# A Nanobody Loop on a Toxin's Helices

## The site and the starting design

How does a binder hold a surface that is greasy in the middle and charged around it? That is the problem posed by this target, a RelE/ParE family toxin from a type II toxin-antitoxin system in Verrucomicrobiota. Its site is mostly helical. Ile10, Ala14, Ala25 and Ile29 offer small greasy patches, with Leu6 contributing from a strand, while Lys11, Arg22 and Glu23 bring charge close by. A binder has to satisfy both characters at once.

The target sequence, which may be one domain of the protein, is: MIRVLLSERIKKTAGKLPPDVREKASQAIADVGPAFGDPHQHRGLGLRKLARRSYEVRVHLQWRVVFIYDGKTLIAYDVMNHDEVLLWLRGQRK

The binder is a nanobody, and it starts as: QVQLVESGGGLVQAGGSLRLSCAASGIFFVFTDFAWYRQDPGKQRALVARIDPEGSTNYDDSVKGRFTISRDNAKNTVHLQMNSLKPEDTAVYYCNADDASDGKEYWGQGTQVTVSS

Computed backbone of the complex, before any changes:
């Protein structure tokens, strides 16, 4: 089971989310550790690769939890809506 | 909305066991400290057991070795396994959540535990 850490960013974002989104984000973070690296469990969880070291889990119609993988640990980076994920991906290299 | 719902209380004979459950909704569970408190009539609530987001636990001395707090982040539940129960364990037990993401503390409605001699 891979270790999952919370970023300082997601800790602050979570407090600003509606309770139902906050709960589902928490659930996704709890589920991703046991599932990471098993393609069948990725599909069931809705875990999708975004880029070489980035993943997302959809937790609501509009919301995703974004993860960064450093080769050993997953970091739950932030909760973003669809448009924010797209902008984040394009802006990661200035 | 945020909600904590306790269950598993009841009447049990001394030496018996109970398992309390706390179902949490609407909180950032993975970044929340949980605790069980007890309240005796006319007294302030007293800490029984605490568990942090990383699973580190603390217990009141009177329950060490008999009670075990645990959390299931995937099911959004916290449990208190109460073994070797004594009549002095009789109290109302409350689930408490301190969600650091919003800086708020939440309480359940309580569940009665009664241990008969």
């Amino acid at each position: 089971m891979i270790r999952v850490l919370l970023s300082e960013r997601i800790k602050k974002t979570a407090g600003k989310l509606p309770p139902d989104v906050r709960e589902k984000a928490s659930q996704a973070i709890a589920d991703v550790g046991p599932a990471f690296g098993d393609p069948h469990q990725h599909r069931g969880l809705g875990l999708r690769k975004l880029a070489r070291r980035s993943y997302e889990v959809r937790v609501h119609l509009q919301w995703r939890v974004v993860f960064i993988y450093d080769g050993k640990t997953l970091i739950a980076y932030d909760v973003m809506n669809h448009d924010e994920v797209l902008l984040w991906l394009r802006g990661q290299r200035k | 909305q945020v909600q904590l719902v306790e269950s598993g209380g009841g009447l049990v004979q001394a030496g018996g066991s109970l398992r309390l459950s706390c179902a949490a909704s609407g909180i950032f569970f993975v970044f929340t400290d949980f605790a069980w408190y007890r309240q005796d009539p006319g007294k302030q609530r007293a800490l029984v057991a605490r568990i942090d987001p990383e699973g580190s636990t603390n217990y009141d001395d009177s329950v060490k070795g008999r009670f075990t707090i645990s959390r299931d982040n995937a099911k959004n539940t916290v449990h208190l396994q109460m073994n070797s129960l004594k009549p002095e364990d009789t109290a109302v037990y409350y689930c408490n959540a301190d969600d650091a993401s919003d800086g708020k503390e939440y309480w359940g409605q309580g569940t009665q535990v009664t241990v008969s001699s």

Residues are numbered sequentially along each chain, not by an antibody scheme. The structures and binding effects described here are all computed; none is an experimental finding.

## The first loop against the helices

Could you say whether F28Y/V30L is a favourable change for binding the target? Both residues sit in the binder's first loop (CDR1). Phe28 packs against the target's Ala14, Arg22, Ala25, Ser26 and Ile29. Val30 packs against Leu6, Ser26 and Ile29, and its backbone hydrogen-bonds to Ser26. The prediction is no: strongly unfavourable. The model finds no dependable placement for either new side chain, and the pair alone cannot say which mutation does the harm. The best design so far stays as it is.

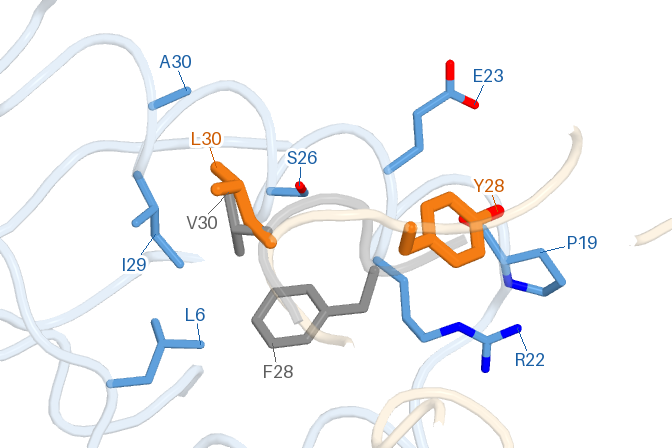
Close-up of F28Y/V30L, with the old side chains gray, the new ones orange and the target's residues, including Leu6, Arg22, Ser26 and Ile29, blue. Dashes in these pictures mark polar contacts in a single prediction; the text goes by what most predictions agree on, which may be fewer bonds.

Is the variant with F28Y alone predicted to bind more strongly? Val30 is now left in place, so Phe28 and its greasy contacts are tested by themselves. No, it is expected to bind far more weakly, again without a reliable pose. Tyrosine keeps the ring but adds a polar hydroxyl, which probably suits this largely greasy patch poorly. The starting design remains the best so far.

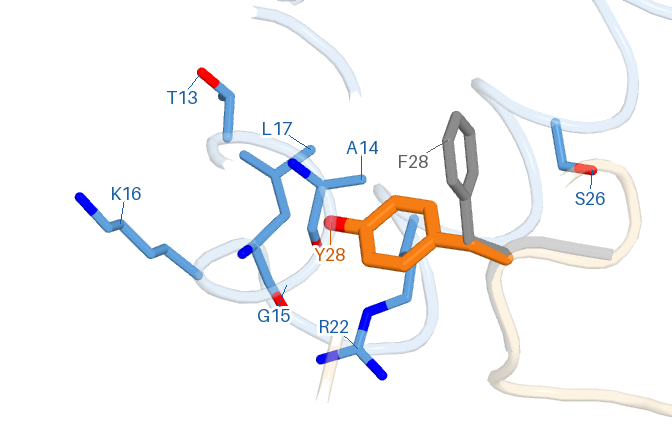
Close-up of F28Y, laid onto the earlier design's pose, with target residues including Ala14, Arg22 and Ser26.

Is G26F tolerated without loss of affinity? Gly26, also in the first loop, has no side chain; its backbone hydrogen-bonds to the target's Glu23. No, the model predicts a loss of affinity, though a less severe one than for F28Y. Phe26 has no trustworthy position, perhaps because a large greasy ring is a poor match for the charged Glu23. The mutation is not kept.

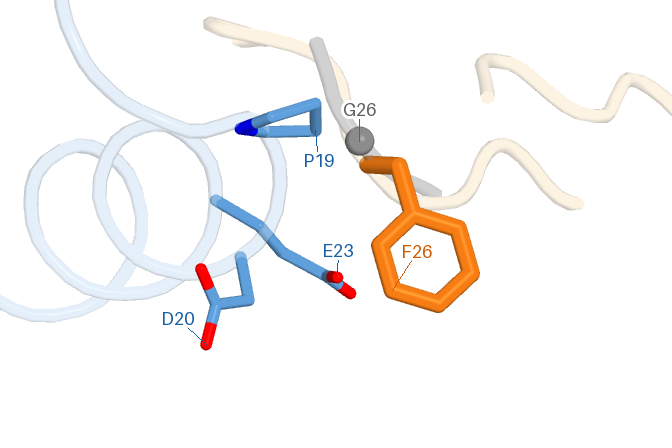
Close-up of G26F, with the target's Pro19, Asp20 and Glu23.

## The third loop beside Arg22

A100I/D102T: good idea or bad idea for binding? Both positions are in the binder's third loop (CDR3). Ala100 has no steady contact with the target, while Asp102 forms a salt bridge with Arg22. Bad idea; predicted binding drops sharply and the pose becomes uncertain. Threonine carries no charge, so it cannot replace that salt bridge, but isoleucine may share the blame. Neither mutation is carried forward.

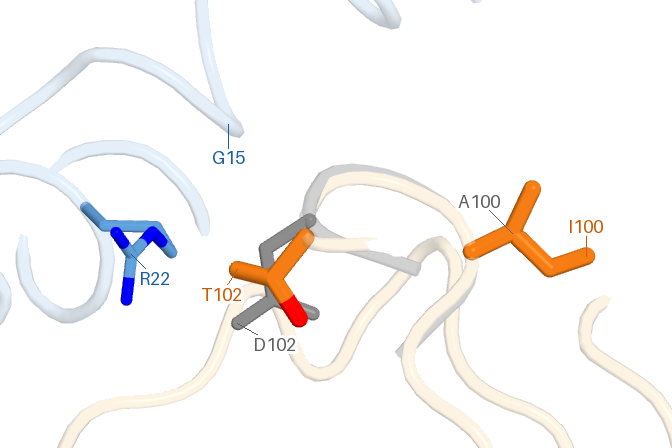
Close-up of A100I/D102T, with the target's Gly15 and Arg22.

Compare the A100G variant with the best design so far: which is predicted to hold the target more tightly? Here Ala100 changes alone, and it still has no steady target contact to lose. The A100G variant is, by a wide margin in the model. Gly100 makes no steady contact either, so any benefit must be indirect; glycine's greater flexibility may let the loop settle better. A100G is carried forward into the new best design.

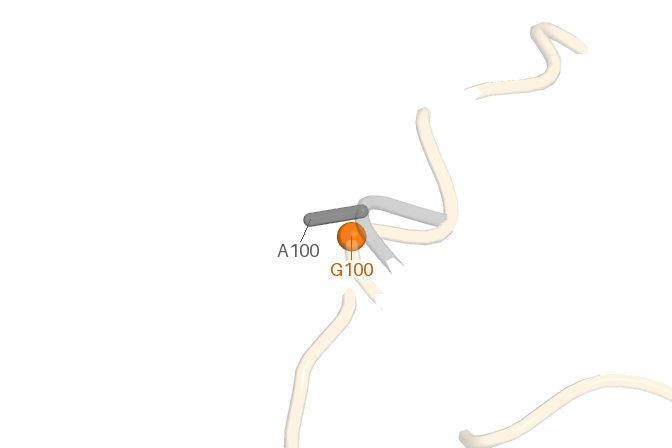
Close-up of A100G, where no target residue is close enough to be drawn.

## Around the first loop and beyond it

Is I27F/F28V a favourable change? In the best design so far, Ile27 only grazes the target's Arg22, Glu23 and Ser26. Phe28 is more deeply engaged, now packing against Ile10 as well as Ala14, Arg22, Ala25, Ser26 and Ile29. The predicted answer is no, very unfavourable, with no settled pose for either replacement. Valine is smaller than phenylalanine and lacks its ring, so it may fill the patch less well, though I27F could also contribute. The best design is unchanged.

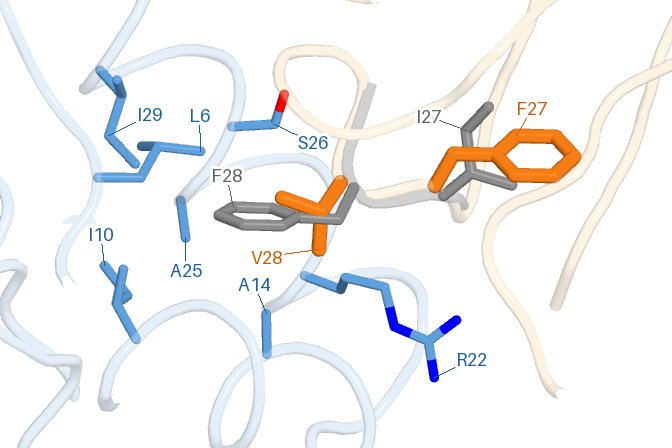
Close-up of I27F/F28V, laid onto the earlier design's pose, with target residues including Ile10, Ala14, Arg22 and Ile29.

Is E105D predicted to strengthen binding? Glu105 lies in the third loop without a steady target contact, and aspartate keeps its negative charge on a shorter side chain. No, the variant is predicted to bind more weakly. Asp105 touches nothing steadily either, and the binder's Asn76 even gains a hydrogen bond to Gln27. The contacts do not explain this result, and Glu105 stays.

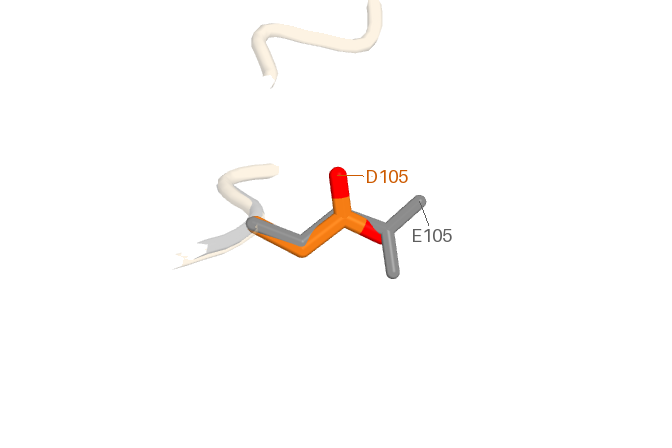
Close-up of E105D, where no target residue is close enough to be drawn.

Can the binder take G26D/F31G without losing predicted affinity? Gly26 offers its backbone hydrogen bond to Glu23, and Phe31 packs against the target's Leu6 and Lys11. No, a large loss is predicted. Asp26 keeps the backbone bond and packs against Pro19, but its negative charge sits close to that of Glu23. Gly31 makes only slight contact with Leu6, and the binder's Asp99 loses its salt bridge with Arg22. Like charges and lost packing are both plausible causes, and the pair does not separate them. Neither mutation is kept.

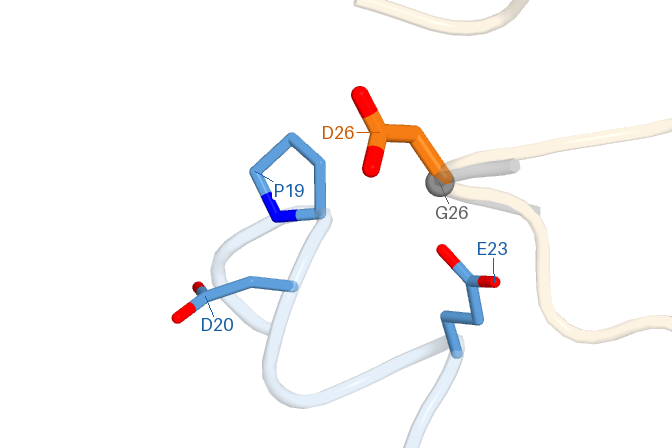
Close-up of G26D, with the target's Pro19, Asp20 and Glu23.

What about G26I/F29H, a good idea or a bad one? Gly26 still bonds to Glu23 through its backbone, and Phe29 does the same to Ser26. A bad one: computed binding falls steeply, and neither new residue has a dependable position. Isoleucine puts greasy bulk beside a charged residue, which may hurt, but the effect of histidine cannot be judged separately. The best design so far stands.

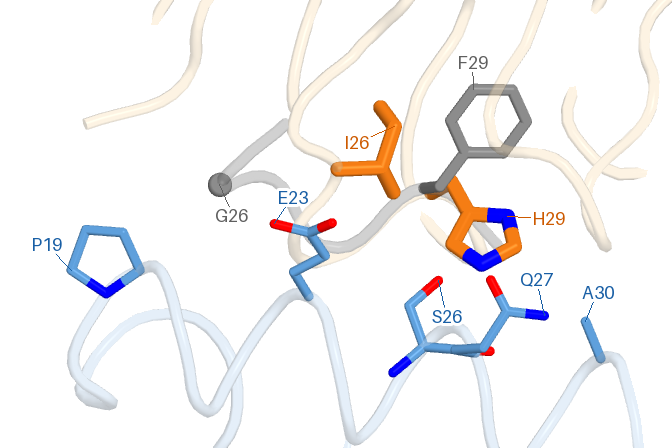
Close-up of G26I/F29H, laid onto the earlier design's pose, with target residues including Pro19, Glu23 and Ser26.

Set F34M/D52N beside the best design so far: which is the tighter binder by prediction? Phe34 is in the first loop and Asp52 in the second (CDR2), and neither steadily touches the target. The F34M/D52N variant is, according to the model. The new residues make no steady contact, and the backbone hydrogen bond from the binder's Ala74 to Gln27 even disappears. The contacts offer no explanation, and the credit cannot be divided. Both mutations are carried forward.

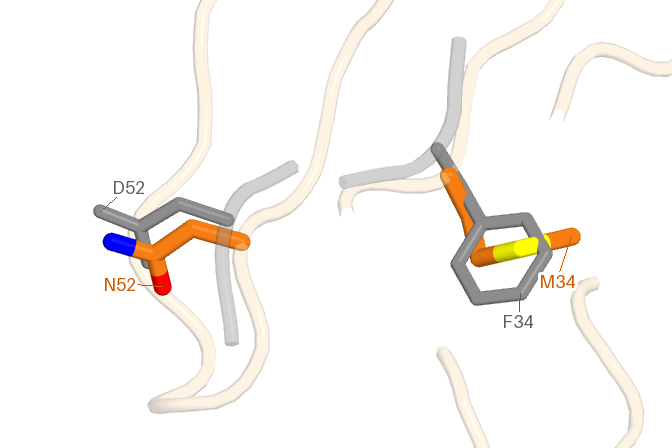
Close-up of F34M/D52N, where no target residue is close enough to be drawn.

## Against Lys11, Ala14 and Gly15

Would F31D be favourable? Phe31 packs against Leu6 and Lys11, so aspartate would bring a negative charge near a positive one. The predicted answer is no, strongly unfavourable, and the pose is lost. Any attraction to Lys11 apparently does not make up for losing a large greasy side chain beside Leu6. Phe31 remains.

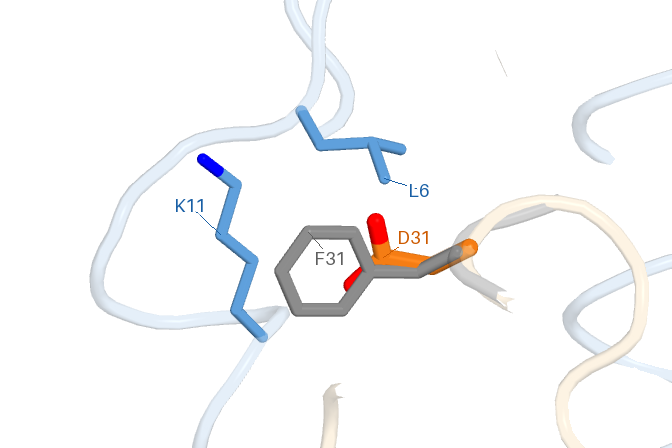
Close-up of F31D, laid onto the earlier design's pose, with the target's Leu6 and Lys11.

Is S101L expected to make the binder stronger? Ser101, in the third loop, packs against Ala14, and its side chain hydrogen-bonds to the backbone of Gly15. No, the model expects much weaker binding, with no clear placement for Leu101. Leucine is bulkier and cannot make that hydrogen bond, which probably accounts for at least part of the loss. Serine is retained.

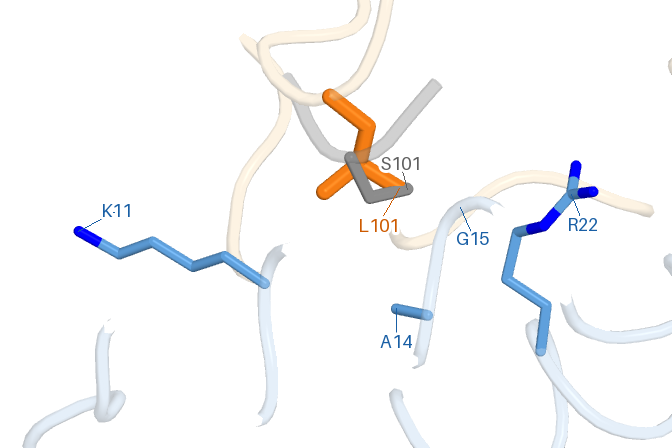
Close-up of S101L, with the target's Lys11, Ala14, Gly15 and Arg22.

Is D33T/D98R tolerated? Asp33 belongs to the first loop and Asp98 to the third, and neither has a steady target contact. Yes, and predicted affinity even improves. Thr33 and Arg98 also make no steady contact, so the interface does not show why, or which mutation matters. Both are carried forward together.

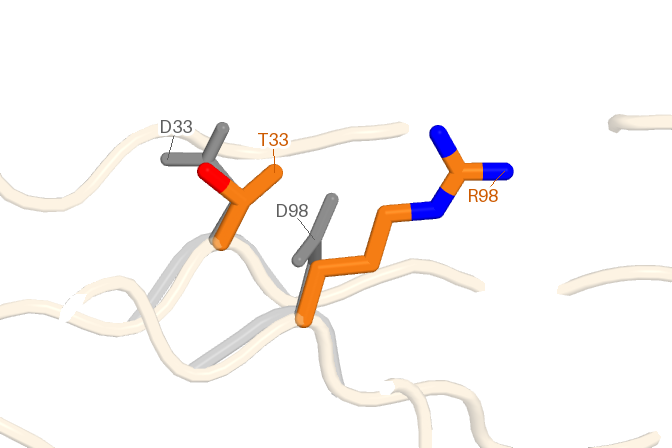
Close-up of D33T/D98R, where no target residue is close enough to be drawn.

And F31L/D102T: good or bad for binding? Phe31 packs against Leu6 and Lys11; Asp102 packs against Gly15 and forms a salt bridge with Arg22. Bad, with a plain drop in predicted binding. Leu31 keeps both of its neighbours and Thr102 still packs against Gly15, but the salt bridge is gone. The binder's Asp99 loses its own bridge to Arg22, and Phe28 loses Ile10, while Gly26 gains a backbone hydrogen bond to Arg22. The missing charge pairs are a likely cause, though the two mutations are not separated. The best design does not change.

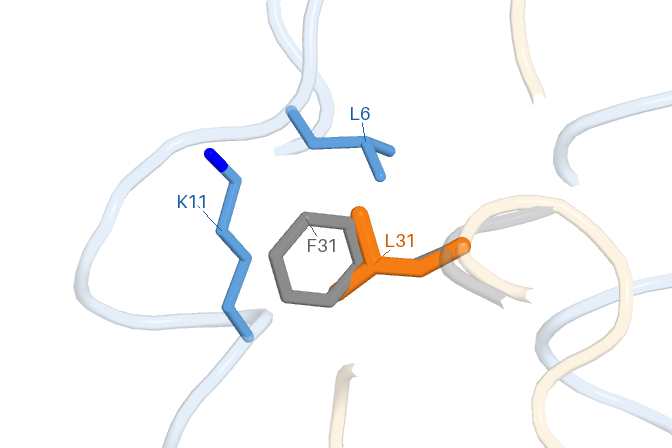
Close-up of F31L, with the target's Leu6 and Lys11.

## The first loop beside Ser26 and Glu23

Which is predicted to be the tighter binder, the F29S variant or the best design so far? Phe29's recorded contact is a backbone hydrogen bond to Ser26, which does not depend directly on its side chain. The best design so far is, by a large predicted margin. Ser29 has no reliable pose. Serine is smaller and more polar than phenylalanine, but the contacts do not show why that matters so much here. Phe29 stays.

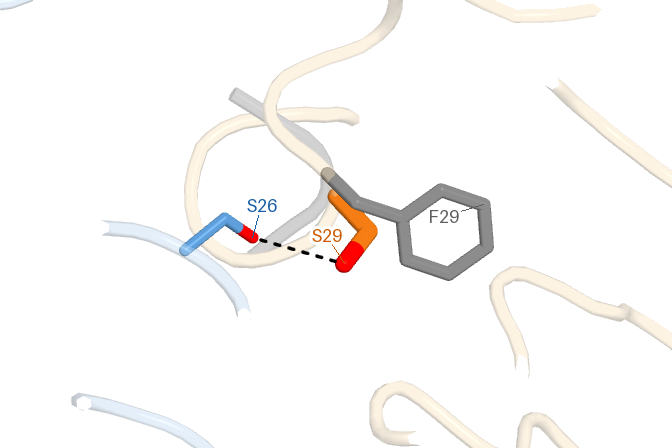
Close-up of F29S, with the target's Ser26.

Is G26L, tested alone, a favourable change? Gly26 again contributes its backbone hydrogen bond to Glu23. No, the prediction is unfavourable. Leu26 keeps that bond and packs against Pro19 and Asp20, yet Ser101 loses its hydrogen bond to the backbone of Gly15. A greasy side chain near acidic Asp20 and Glu23 is probably poorly matched. Glycine is kept.

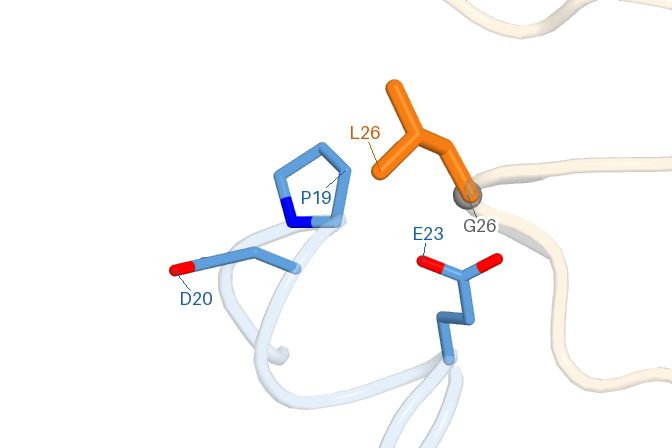
Close-up of G26L, with the target's Pro19, Asp20 and Glu23.

Is the F28V/Y106S variant predicted to bind more strongly? Phe28 packs against Ile10, Ala14, Arg22, Ala25, Ser26 and Ile29, while Tyr106, in the third loop, just brushes Arg22. No, it is expected to bind far more weakly, and neither new residue is placed with confidence. The loss of the large ring at position 28 may well contribute, but Y106S is not ruled out. Neither mutation is adopted.

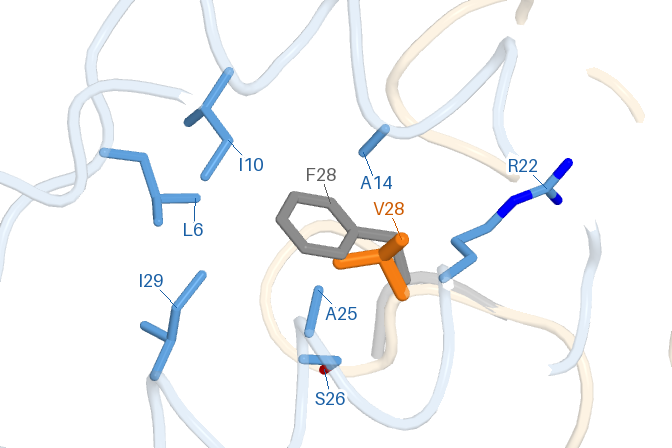
Close-up of F28V, laid onto the earlier design's pose, with target residues including Ile10, Ala14, Arg22 and Ile29.

## The whole interface

The overall best is therefore the design carrying D33T, F34M, D52N, D98R and A100G. It is predicted to bind far better than the starting design, with a confident computed pose: QVQLVESGGGLVQAGGSLRLSCAASGIFFVFTTMAWYRQDPGKQRALVARINPEGSTNYDDSVKGRFTISRDNAKNTVHLQMNSLKPEDTAVYYCNARDGSDGKEYWGQGTQVTVSS

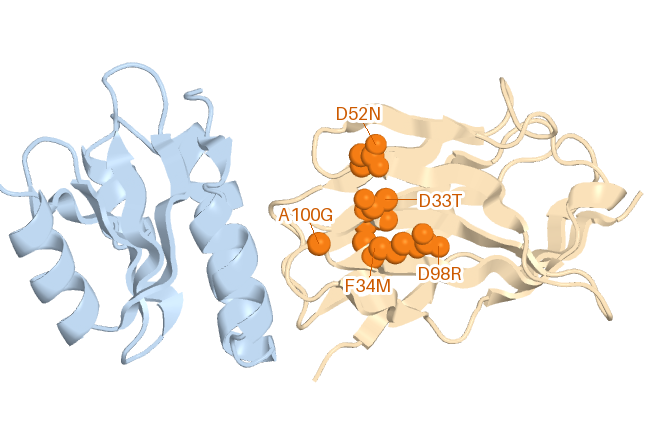
The whole final complex, with the target pale blue, the binder pale orange and the side chains that differ from the start shown as orange spheres.

## What this target wants from a binder

The predictions favor a greasy, aromatic first loop. Phe28 sits at its centre, against Ile10, Ala14, Ala25 and Ile29; tyrosine is predicted to fail there alone, and valine in both of its pairings. Phe31 covers Leu6 and Lys11, where aspartate is strongly disfavored; glycine and leucine were tried only alongside other mutations. Phe29 is best kept, although its contacts do not explain why. Val30 has good contacts, but its replacement was never tested alone.

Position 26 favors glycine. Phenylalanine and leucine each weaken predicted binding on their own, and the designs with aspartate or isoleucine there also do worse, though each carries a second mutation. Side chains facing Glu23 therefore look best avoided.

In the third loop, a small polar serine at 101 suits Ala14 and Gly15, and leucine does not. Acidic residues at 99 and 102 pair with the target's Arg22. Both designs that remove the charge at 102 are predicted to do worse, but each also carries a second mutation, and position 99 was never changed.

Finally, residues without steady target contacts still matter. Glycine at 100 is clearly favored, and glutamate at 105 is preferred over aspartate. F34M/D52N and D33T/D98R are each predicted to help as pairs, so it makes sense to keep each pair together until its members are tested apart.